Antibody Fv variants against a bacterial MerR-type domain

A helical tryptophan, with leucines on either side in the sequence, was the most distinctive residue of this site on a bacterial HTH merR-type domain-containing protein. Every effect described here came from a structure prediction model's rating of the interface, so structures and outcomes alike were computed, not measured.

Target sequence: MDQNNKKRLKLEDLPDLLTVREVSELLRVSPLTIKRWGKRGKLPAIRINSRGDRRYKKEAVLWLLGMQSKEE

Starting Fv: VH: QVQLVQSGAEVKKPGASVKVSCKGSGYTFKKSTIHWVRQAPGQRLEWIGEIFLGLGLTKYNQKFKGRVTLTVDISASTAYMELSSLRSEDTAVYYCARYYKGGGGGMSIWGQGTLVTVSS VL: DVVMTQSPLSLPVTPGEPASISCRSSQSVVLLNGLTNLNWYLQKPGQSPQLLIYGVSNRFSGVPDRFSGSGSGTDFTLKISRVEAEDVGVYYCMQHRLFSTTFGQGTKVEIK

Modelled complex:
């Protein structure tokens, strides 16, 4: 609430692809758990370089939170 | 307006499988999440799982792990729930419901329900 | 898993009188962003469930303002300020979290 509130992520400010850290902060879940979800197909990861750094679709993360886009 | 229409009632023997369809209409079908909920006679509503139609992502109630599969045919605007290895306690009305409002919304559109009877 | 406990399970009412239904969760259902995906549904006799309240206190479109929801943390309440005959049915609370979606047992509201 205090220090974390200053670093609070806003959904409208987030890019379409999120880092493991951003997902970890949004979901309050450890990076290891997030990577395990990716391995098990629950939250697919996109590998973006030869080091295997991961990205996650914001749309999928919002779905896990129950926060899909409004649309008519 | 979005509507959900489910397939008709089914009678099954123990050990069989059932596949219930849920046909939606409306522009936003592919951007919604379809939930599946059942209600055995005289019992509470019980959540089975959900499928996020845009990405085909699923979550399942662990009670049904290994027996339930949720799928979608986007071109037909139809979601499916398949439940295998049926038992008598699987006798219930099965509902599909759409959830697409962000920010803590709910299951705002429900199908009419599909009675599945499992009898030996 | 999160257990949702409703009370009472049966609620006979007189039309025109208030009614109150309690829903208690076995653990907090508050999400990261402060949202609480706590919903109330009504299932009228012979019908599919219908959404009444979402996010604890927000009335769904078309729901009369005699219905109100409140609560926080683990304790939630649905109130009907003046019960009408068309309000009979079974009321369910439901929580939706990242890993868990569960309904309460239901509260059957009927005219006495």
């Amino acid at each position: 609430m205090d220090q974390n509130n200053k670093k609070r992520l806003k959904l409208e400010d987030l890019p379409d692809l999120l880092t493991v850290r951003e997902v970890s902060e949004l979901l309050r879940v450890s990076p290891l758990t997030i990577k395990r979800w990716g391995k098990r197909g629950k939250l697919p990861a996109i590998r973006i370089n030869s080091r295997g750094d991961r990205r996650y679709k914001k749309e999928a993360v919002l779905w896990l939170l129950g926060m899909q886009s409004k649309e008519e | 307006q979005v509507q959900l229409v489910q397939s008709g009632a089914e009678v099954k023997k123990p050990g069989a499988s059932v596949k219930v369809s849920c046909k939606g209409s409306g522009y936003t079908f592919k951007k919604s999440t379809i939930h599946w909920v059942r209600q055995a006679p005289g019992q509470r509503l019980e959540w089975i799982g959900e499928i996020f139609l845009g990405l085909g992502l699923t979550k399942y109630n662990q009670k049904f792990k290994g027996r339930v599969t949720l799928t979608v045919d986007i071109s037909a605007s139809t979601a499916y729930m398949e439940l295998s290895s049926l038992r008598s306690e699987d006798t219930a009305v099965y509902y599909c419901a759409r959830y697409y409002k962000g920010g803590g919304g709910g299951m705002s559109i429900w199908g009419q329900g599909t009675l599945v009877t499992v009898s030996s | 898993d999160v257990v949702m406990t409703q009370s009472p399970l049966s609620l006979p009412v007189t039309p025109g009188e208030p009614a109150s239904i309690s829903c208690r969760s076995s653990q907090s259902v508050v999400l990261l962003n402060g949202l609480t995906n706590l919903n109330w549904y009504l299932q009228k006799p012979g019908q599919s469930p219908q959404l009444l309240i979402y996010g604890v206190s927000n009335r769904f479109s078309g729901v009369p303002d005699r219905f109100s929801g409140s609560g926080s943390g683990t304790d939630f309440t649905l109130k009907i300020s003046r019960v009408e005959a068309e309000d009979v049915g079974v009321y369910y609370c439901m929580q939706h979290r990242l890993f868990s979606t569960t309904f309460g047992q239901g509260t059957k509201v009927e005219i006495k």

HC and LC denote the antibody's heavy and light chains, each numbered sequentially. Every mutant was built on and compared with the reference, the best design up to that point, initially the starting Fv.

HC Glu50Leu replaced a CDR-H2 glutamate that lay against target Trp63 and hydrogen-bonded to it. Predicted binding was reduced, and the complex could not be modelled with confidence. Leucine cannot accept a hydrogen bond from the indole NH, which probably mattered here.

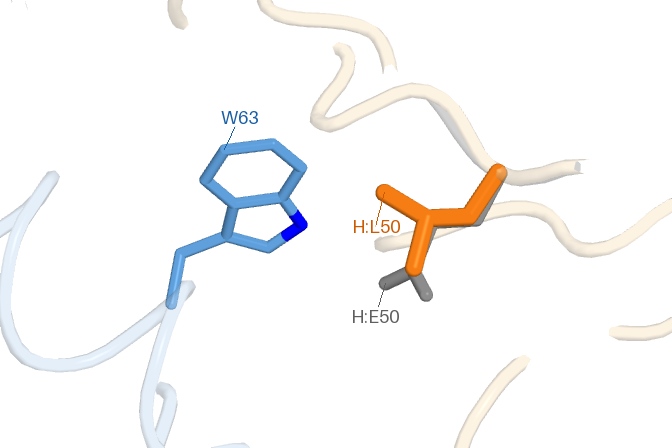
HC Glu50Leu overlaid on the reference pose near target Trp63, with the old side chain gray, the new one orange and the target blue. In every panel, a dashed line is a polar contact in that particular model; a bond that most other predictions lack is treated as absent in the text.

HC Tyr27Asn + HC Tyr100His changed two tyrosines: the first grazed target Glu71 and Glu72, and the second rested on that same Glu71. The pair was expected to reduce affinity. No reliable pose emerged, and although lost aromatic surface was a plausible cause, neither substitution could be blamed individually.

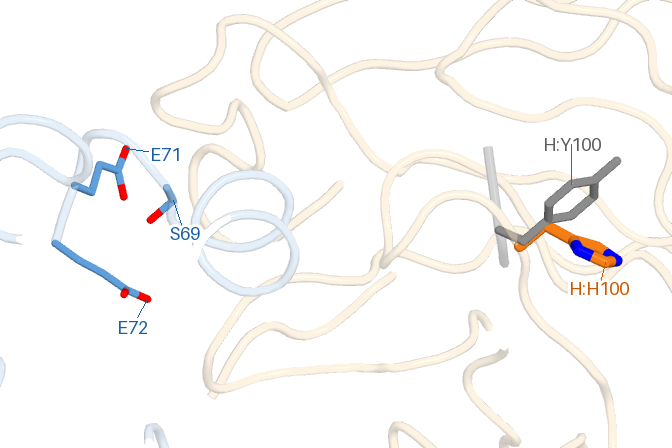
HC Tyr100His with target Ser69, Glu71 and Glu72.

HC Phe52Leu exchanged a CDR-H2 ring that contacted target Glu59 and Trp63. Predicted binding was greatly improved, and this mutant became the reference. Leucine kept both partners while the Fv shifted, bringing HC Leu55 against target Glu59 and letting HC Lys59 hydrogen-bond to the backbone of target Trp63. The smaller hydrophobe likely allowed the loop to settle better on the helix.

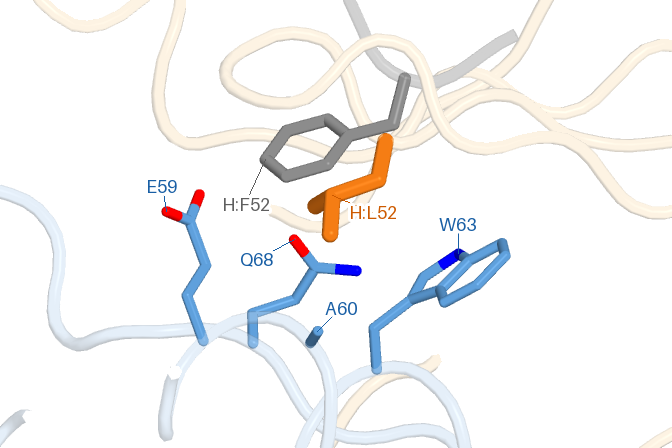
HC Phe52Leu among target Glu59, Ala60, Trp63 and Gln68.

LC Phe99Leu altered a CDR-L3 residue that, in the new reference, touched target Trp37, Lys42 and Leu64. This mutant was expected to be a much weaker binder. The pose moved, and leucine reached only target Lys42, suggesting that the broad ring was needed to span the patch.

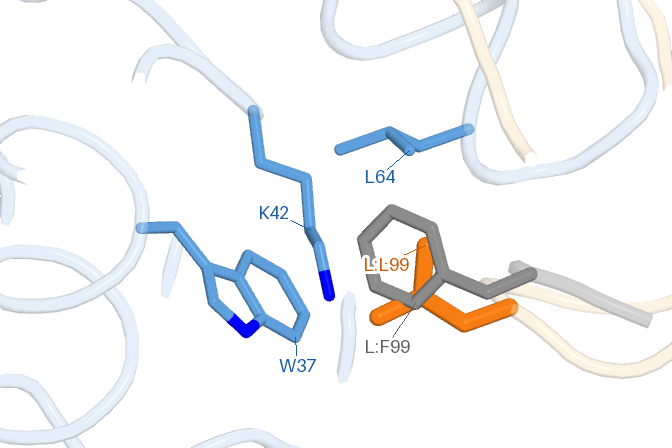
LC Phe99Leu beside target Trp37, Lys42 and Leu64.

HC Thr33Val involved a CDR-H1 threonine that leaned on target Trp63 and hydrogen-bonded to target Gln68 through both backbone and side chain. Predicted binding was essentially unchanged, so threonine stayed. Valine touched both residues without those bonds, and its similar shape was apparently enough.

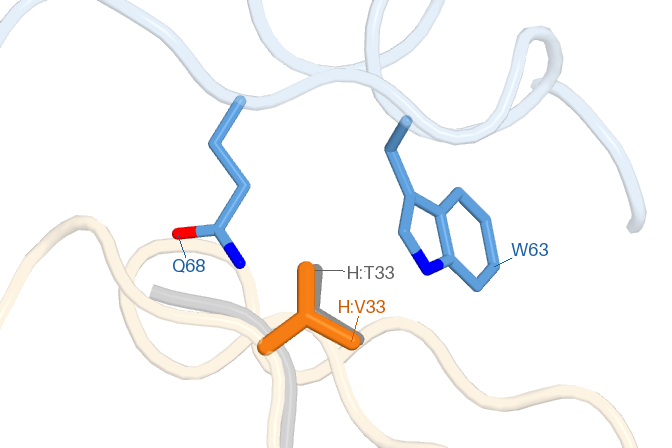
HC Thr33Val with target Trp63 and Gln68.

HC Leu57Ile moved the branch point of a CDR-H2 side chain lying against target Pro44 and Trp63. The substitution was expected to reduce affinity. Isoleucine retained both partners, so the contacts did not explain the loss, though branching nearer the backbone may have fitted less comfortably.

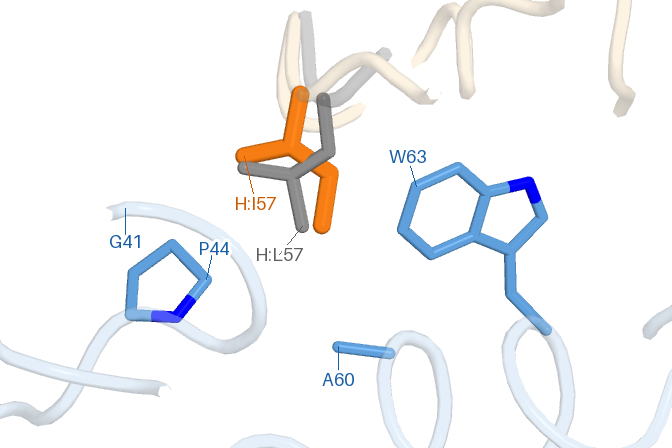
HC Leu57Ile near target Gly41, Pro44, Ala60 and Trp63.

LC Thr36Asn changed a CDR-L1 residue whose backbone hydrogen-bonded to target Asn4. Expected affinity stayed about level, and the reference was kept. Asparagine had no consistent target contact. Meanwhile, LC Leu32 gained target Leu26, LC Asn33 gained target Leu11, and LC Leu98 traded target Trp37 for target Leu27, so gains and losses may have cancelled.

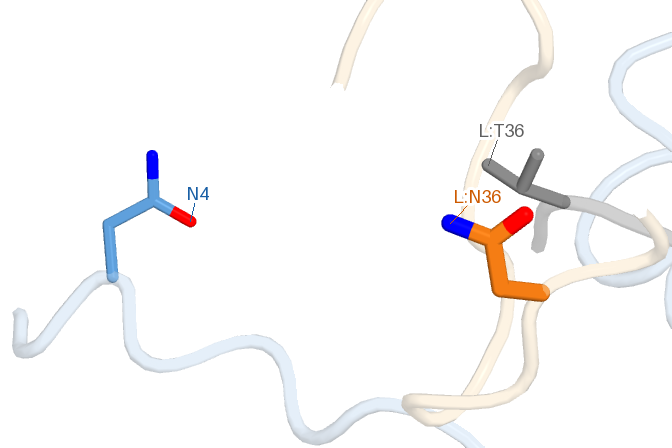
LC Thr36Asn and target Asn4.

LC Leu98Thr put a small polar residue in CDR-L3, where leucine had met target Trp37, Leu64 and Leu65. The result was expected to be a weaker binder. Threonine kept both leucine contacts and hydrogen-bonded to the backbone of target Leu64, but lost the tryptophan. The pose shifted, adding some contacts while separating HC Thr33 from target Trp63, HC Leu52 from target Glu59, and LC Asn37 from the backbone of target Leu65. The new interactions apparently did not repay the loss of hydrophobic bulk.

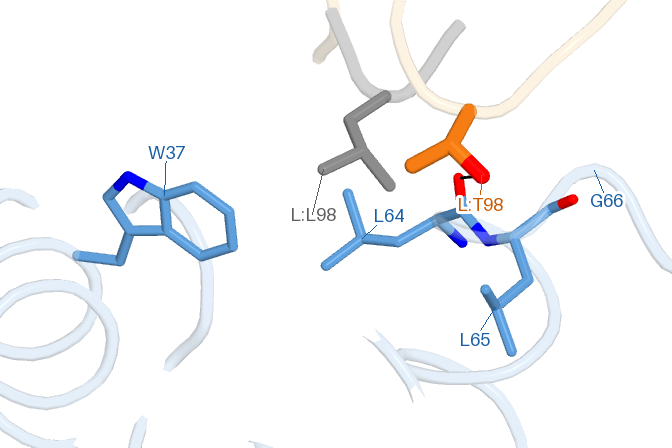
LC Leu98Thr with target Trp37, Leu64, Leu65 and Gly66.

HC Gly104Arg + LC Phe99Leu replaced a CDR-H3 glycine that brushed target Arg8 and Gly66, along with the ring spanning target Trp37, Lys42 and Leu64. Predicted binding was reduced. Arginine only skimmed target Met67, and leucine scarcely reached target Lys42. Given its effect alone, losing the phenylalanine was the likely cause, although the drop was smaller this time.

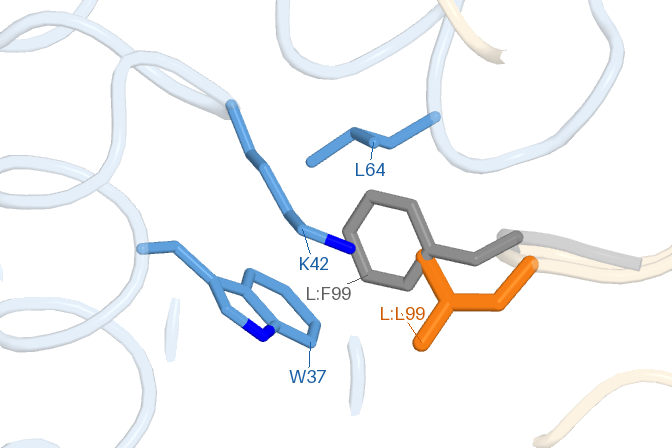
LC Phe99Leu in the double mutant, with target Trp37, Lys42 and Leu64.

HC Thr33Leu returned to the threonine that touched target Trp63 and hydrogen-bonded to target Gln68. This substitution was expected to reduce affinity. Leucine contacted both without hydrogen bonds, and LC Leu98 lost target Trp37. Since valine had been tolerated, the trouble was probably leucine's size or shape rather than the missing hydroxyl.

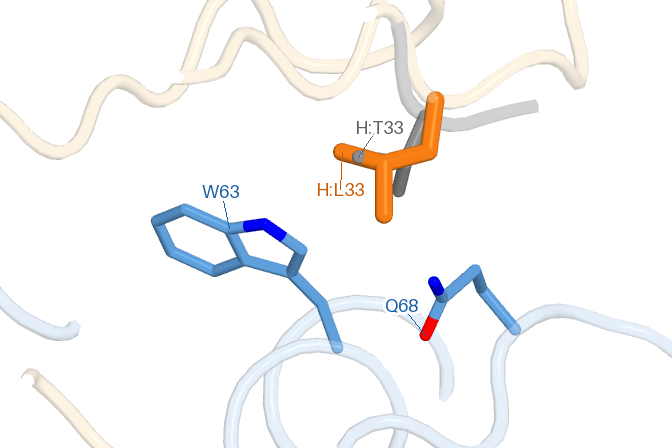
HC Thr33Leu beside target Trp63 and Gln68.

LC Leu35Val shortened a CDR-L1 side chain resting on target Lys7 and Leu65. Predicted binding was about the same, and leucine was retained. Valine made only glancing contact with target Leu65, suggesting that the original packing contributed little.

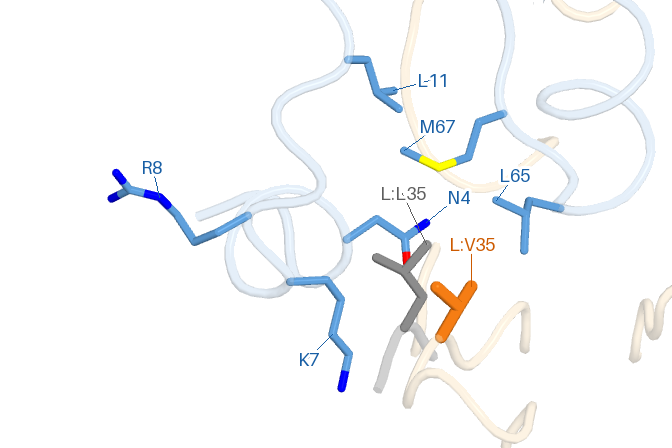
LC Leu35Val amid target Asn4, Lys7, Arg8, Leu11, Leu65 and Met67.

HC Leu52Arg introduced a positive charge where leucine sat against target Glu59 and Trp63. Predicted binding was sharply reduced, and no trustworthy pose was obtained. Despite the nearby glutamate, this position seemed to suit a compact hydrophobe better than either a ring or a long charged chain.

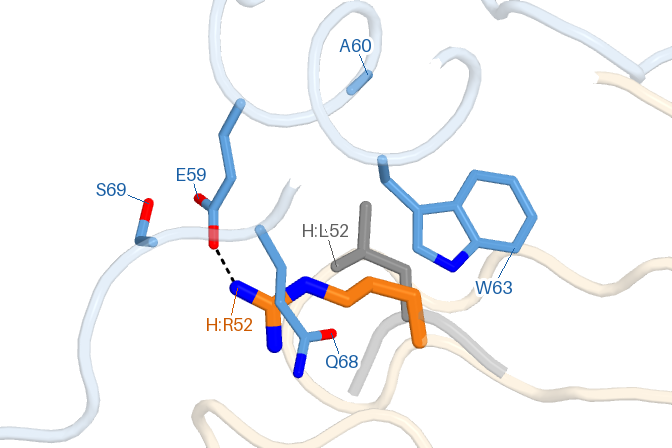
HC Leu52Arg with target Glu59, Ala60, Trp63, Gln68 and Ser69.

HC Tyr99Arg replaced a CDR-H3 tyrosine in contact with target Gln68 and Glu71. It was expected to enhance affinity and joined HC Phe52Leu in the reference. Arginine hydrogen-bonded to the backbone of target Trp63 and Met67 and lay against target Gly66. HC Gly104 and HC Gly105 gained main-chain bonds with that glycine, while HC Lys59 lost its bond to target Trp63. Carbonyls left exposed at the end of a helix are good partners for a guanidinium group, which may explain the gain.

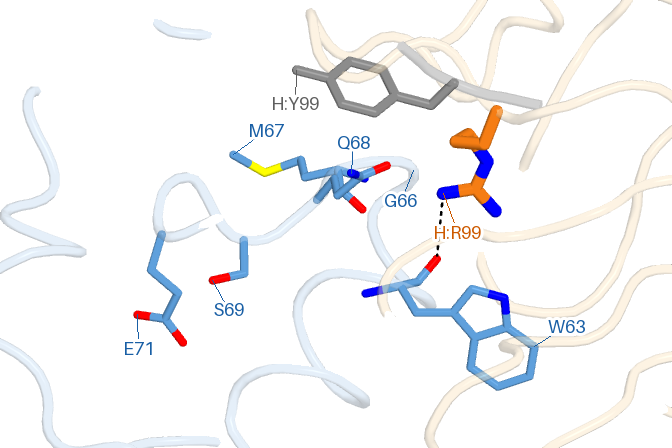
HC Tyr99Arg near target Trp63, Gly66, Met67, Gln68, Ser69 and Glu71.

HC Glu50Asp + LC Asn33Gly shortened the glutamate bonded to target Trp63 and removed a CDR-L1 side chain that hydrogen-bonded to the backbone of target Leu26 and touched target Leu27 and Arg28. This mutant was expected to be a stronger binder and became the reference. Aspartate kept the tryptophan hydrogen bond, while glycine merely brushed target Arg8 and Arg28. LC His96 gained bonds to the backbone of target Leu64 and Gly66, and LC Leu32 met target Leu26. In exchange, HC Arg99 and HC Gly104 lost their bonds to target Met67 and Gly66, respectively, and LC Leu98 left target Trp37. Smaller residues may have let the light chain seat better, but neither substitution was tested alone.

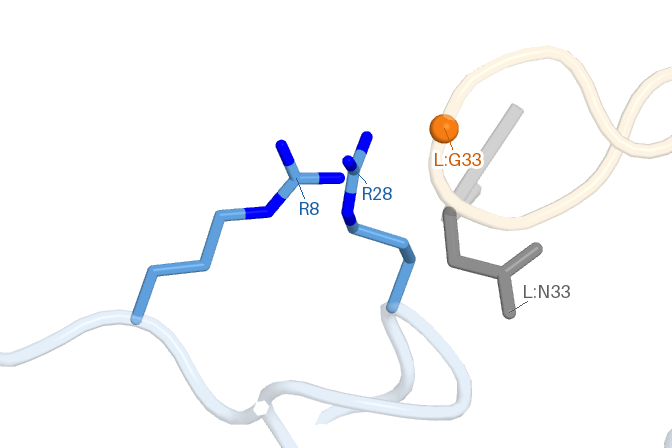
LC Asn33Gly near target Arg8 and Arg28, with the previous binder overlaid on the new pose.

LC Leu32Ile reshaped the CDR-L1 residue now touching target Leu26. Predicted binding was effectively unchanged, and the reference stood. Isoleucine made the same contact, so this spot appeared to accept either branching pattern.

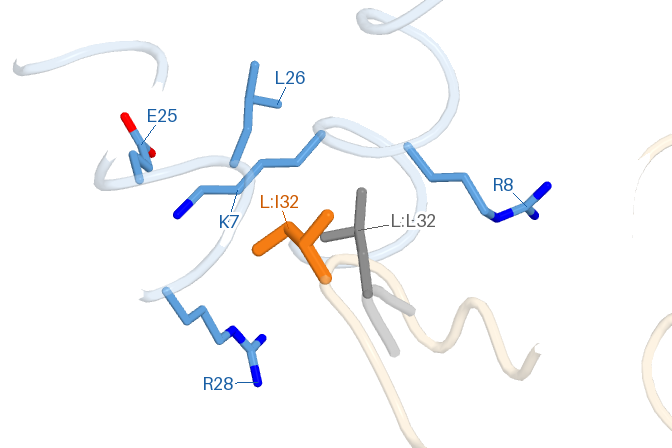
LC Leu32Ile with target Lys7, Arg8, Glu25, Leu26 and Arg28.

The best design overall carried HC Glu50Asp + HC Phe52Leu + HC Tyr99Arg + LC Asn33Gly. Its interface was modelled confidently, and it was expected to be a much stronger binder than the starting Fv.

Best Fv: VH: QVQLVQSGAEVKKPGASVKVSCKGSGYTFKKSTIHWVRQAPGQRLEWIGDILLGLGLTKYNQKFKGRVTLTVDISASTAYMELSSLRSEDTAVYYCARRYKGGGGGMSIWGQGTLVTVSS VL: DVVMTQSPLSLPVTPGEPASISCRSSQSVVLLGGLTNLNWYLQKPGQSPQLLIYGVSNRFSGVPDRFSGSGSGTDFTLKISRVEAEDVGVYYCMQHRLFSTTFGQGTKVEIK

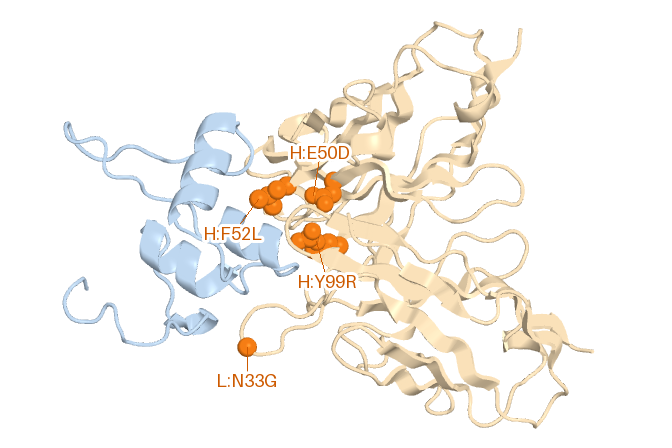
The whole final complex, with the target pale blue, the Fv pale orange and side chains that differ from the start as orange spheres.

Taken together, the predictions favored a close fit around target Trp63: a small beta-branched residue at HC 33, leucines at HC 52 and HC 57, and a carboxylate at HC 50 to accept the indole hydrogen bond, best as aspartate paired with glycine at LC 33. They also favored hydrogen bonds to the target backbone from Trp63 to Gly66, supplied by arginine at HC 99 with support from HC Lys59, HC Gly105, LC Asn37 and LC His96. The patch around target Trp37 and Leu64 was best served by phenylalanine at LC 99 and leucine at LC 98, whereas LC 32, LC 35 and LC 36 tolerated conservative changes. The predictions argued against leucine at HC 33, HC 50 or LC 99, arginine or phenylalanine at HC 52, isoleucine at HC 57, threonine at LC 98, and the combination of asparagine at HC 27 with histidine at HC 100.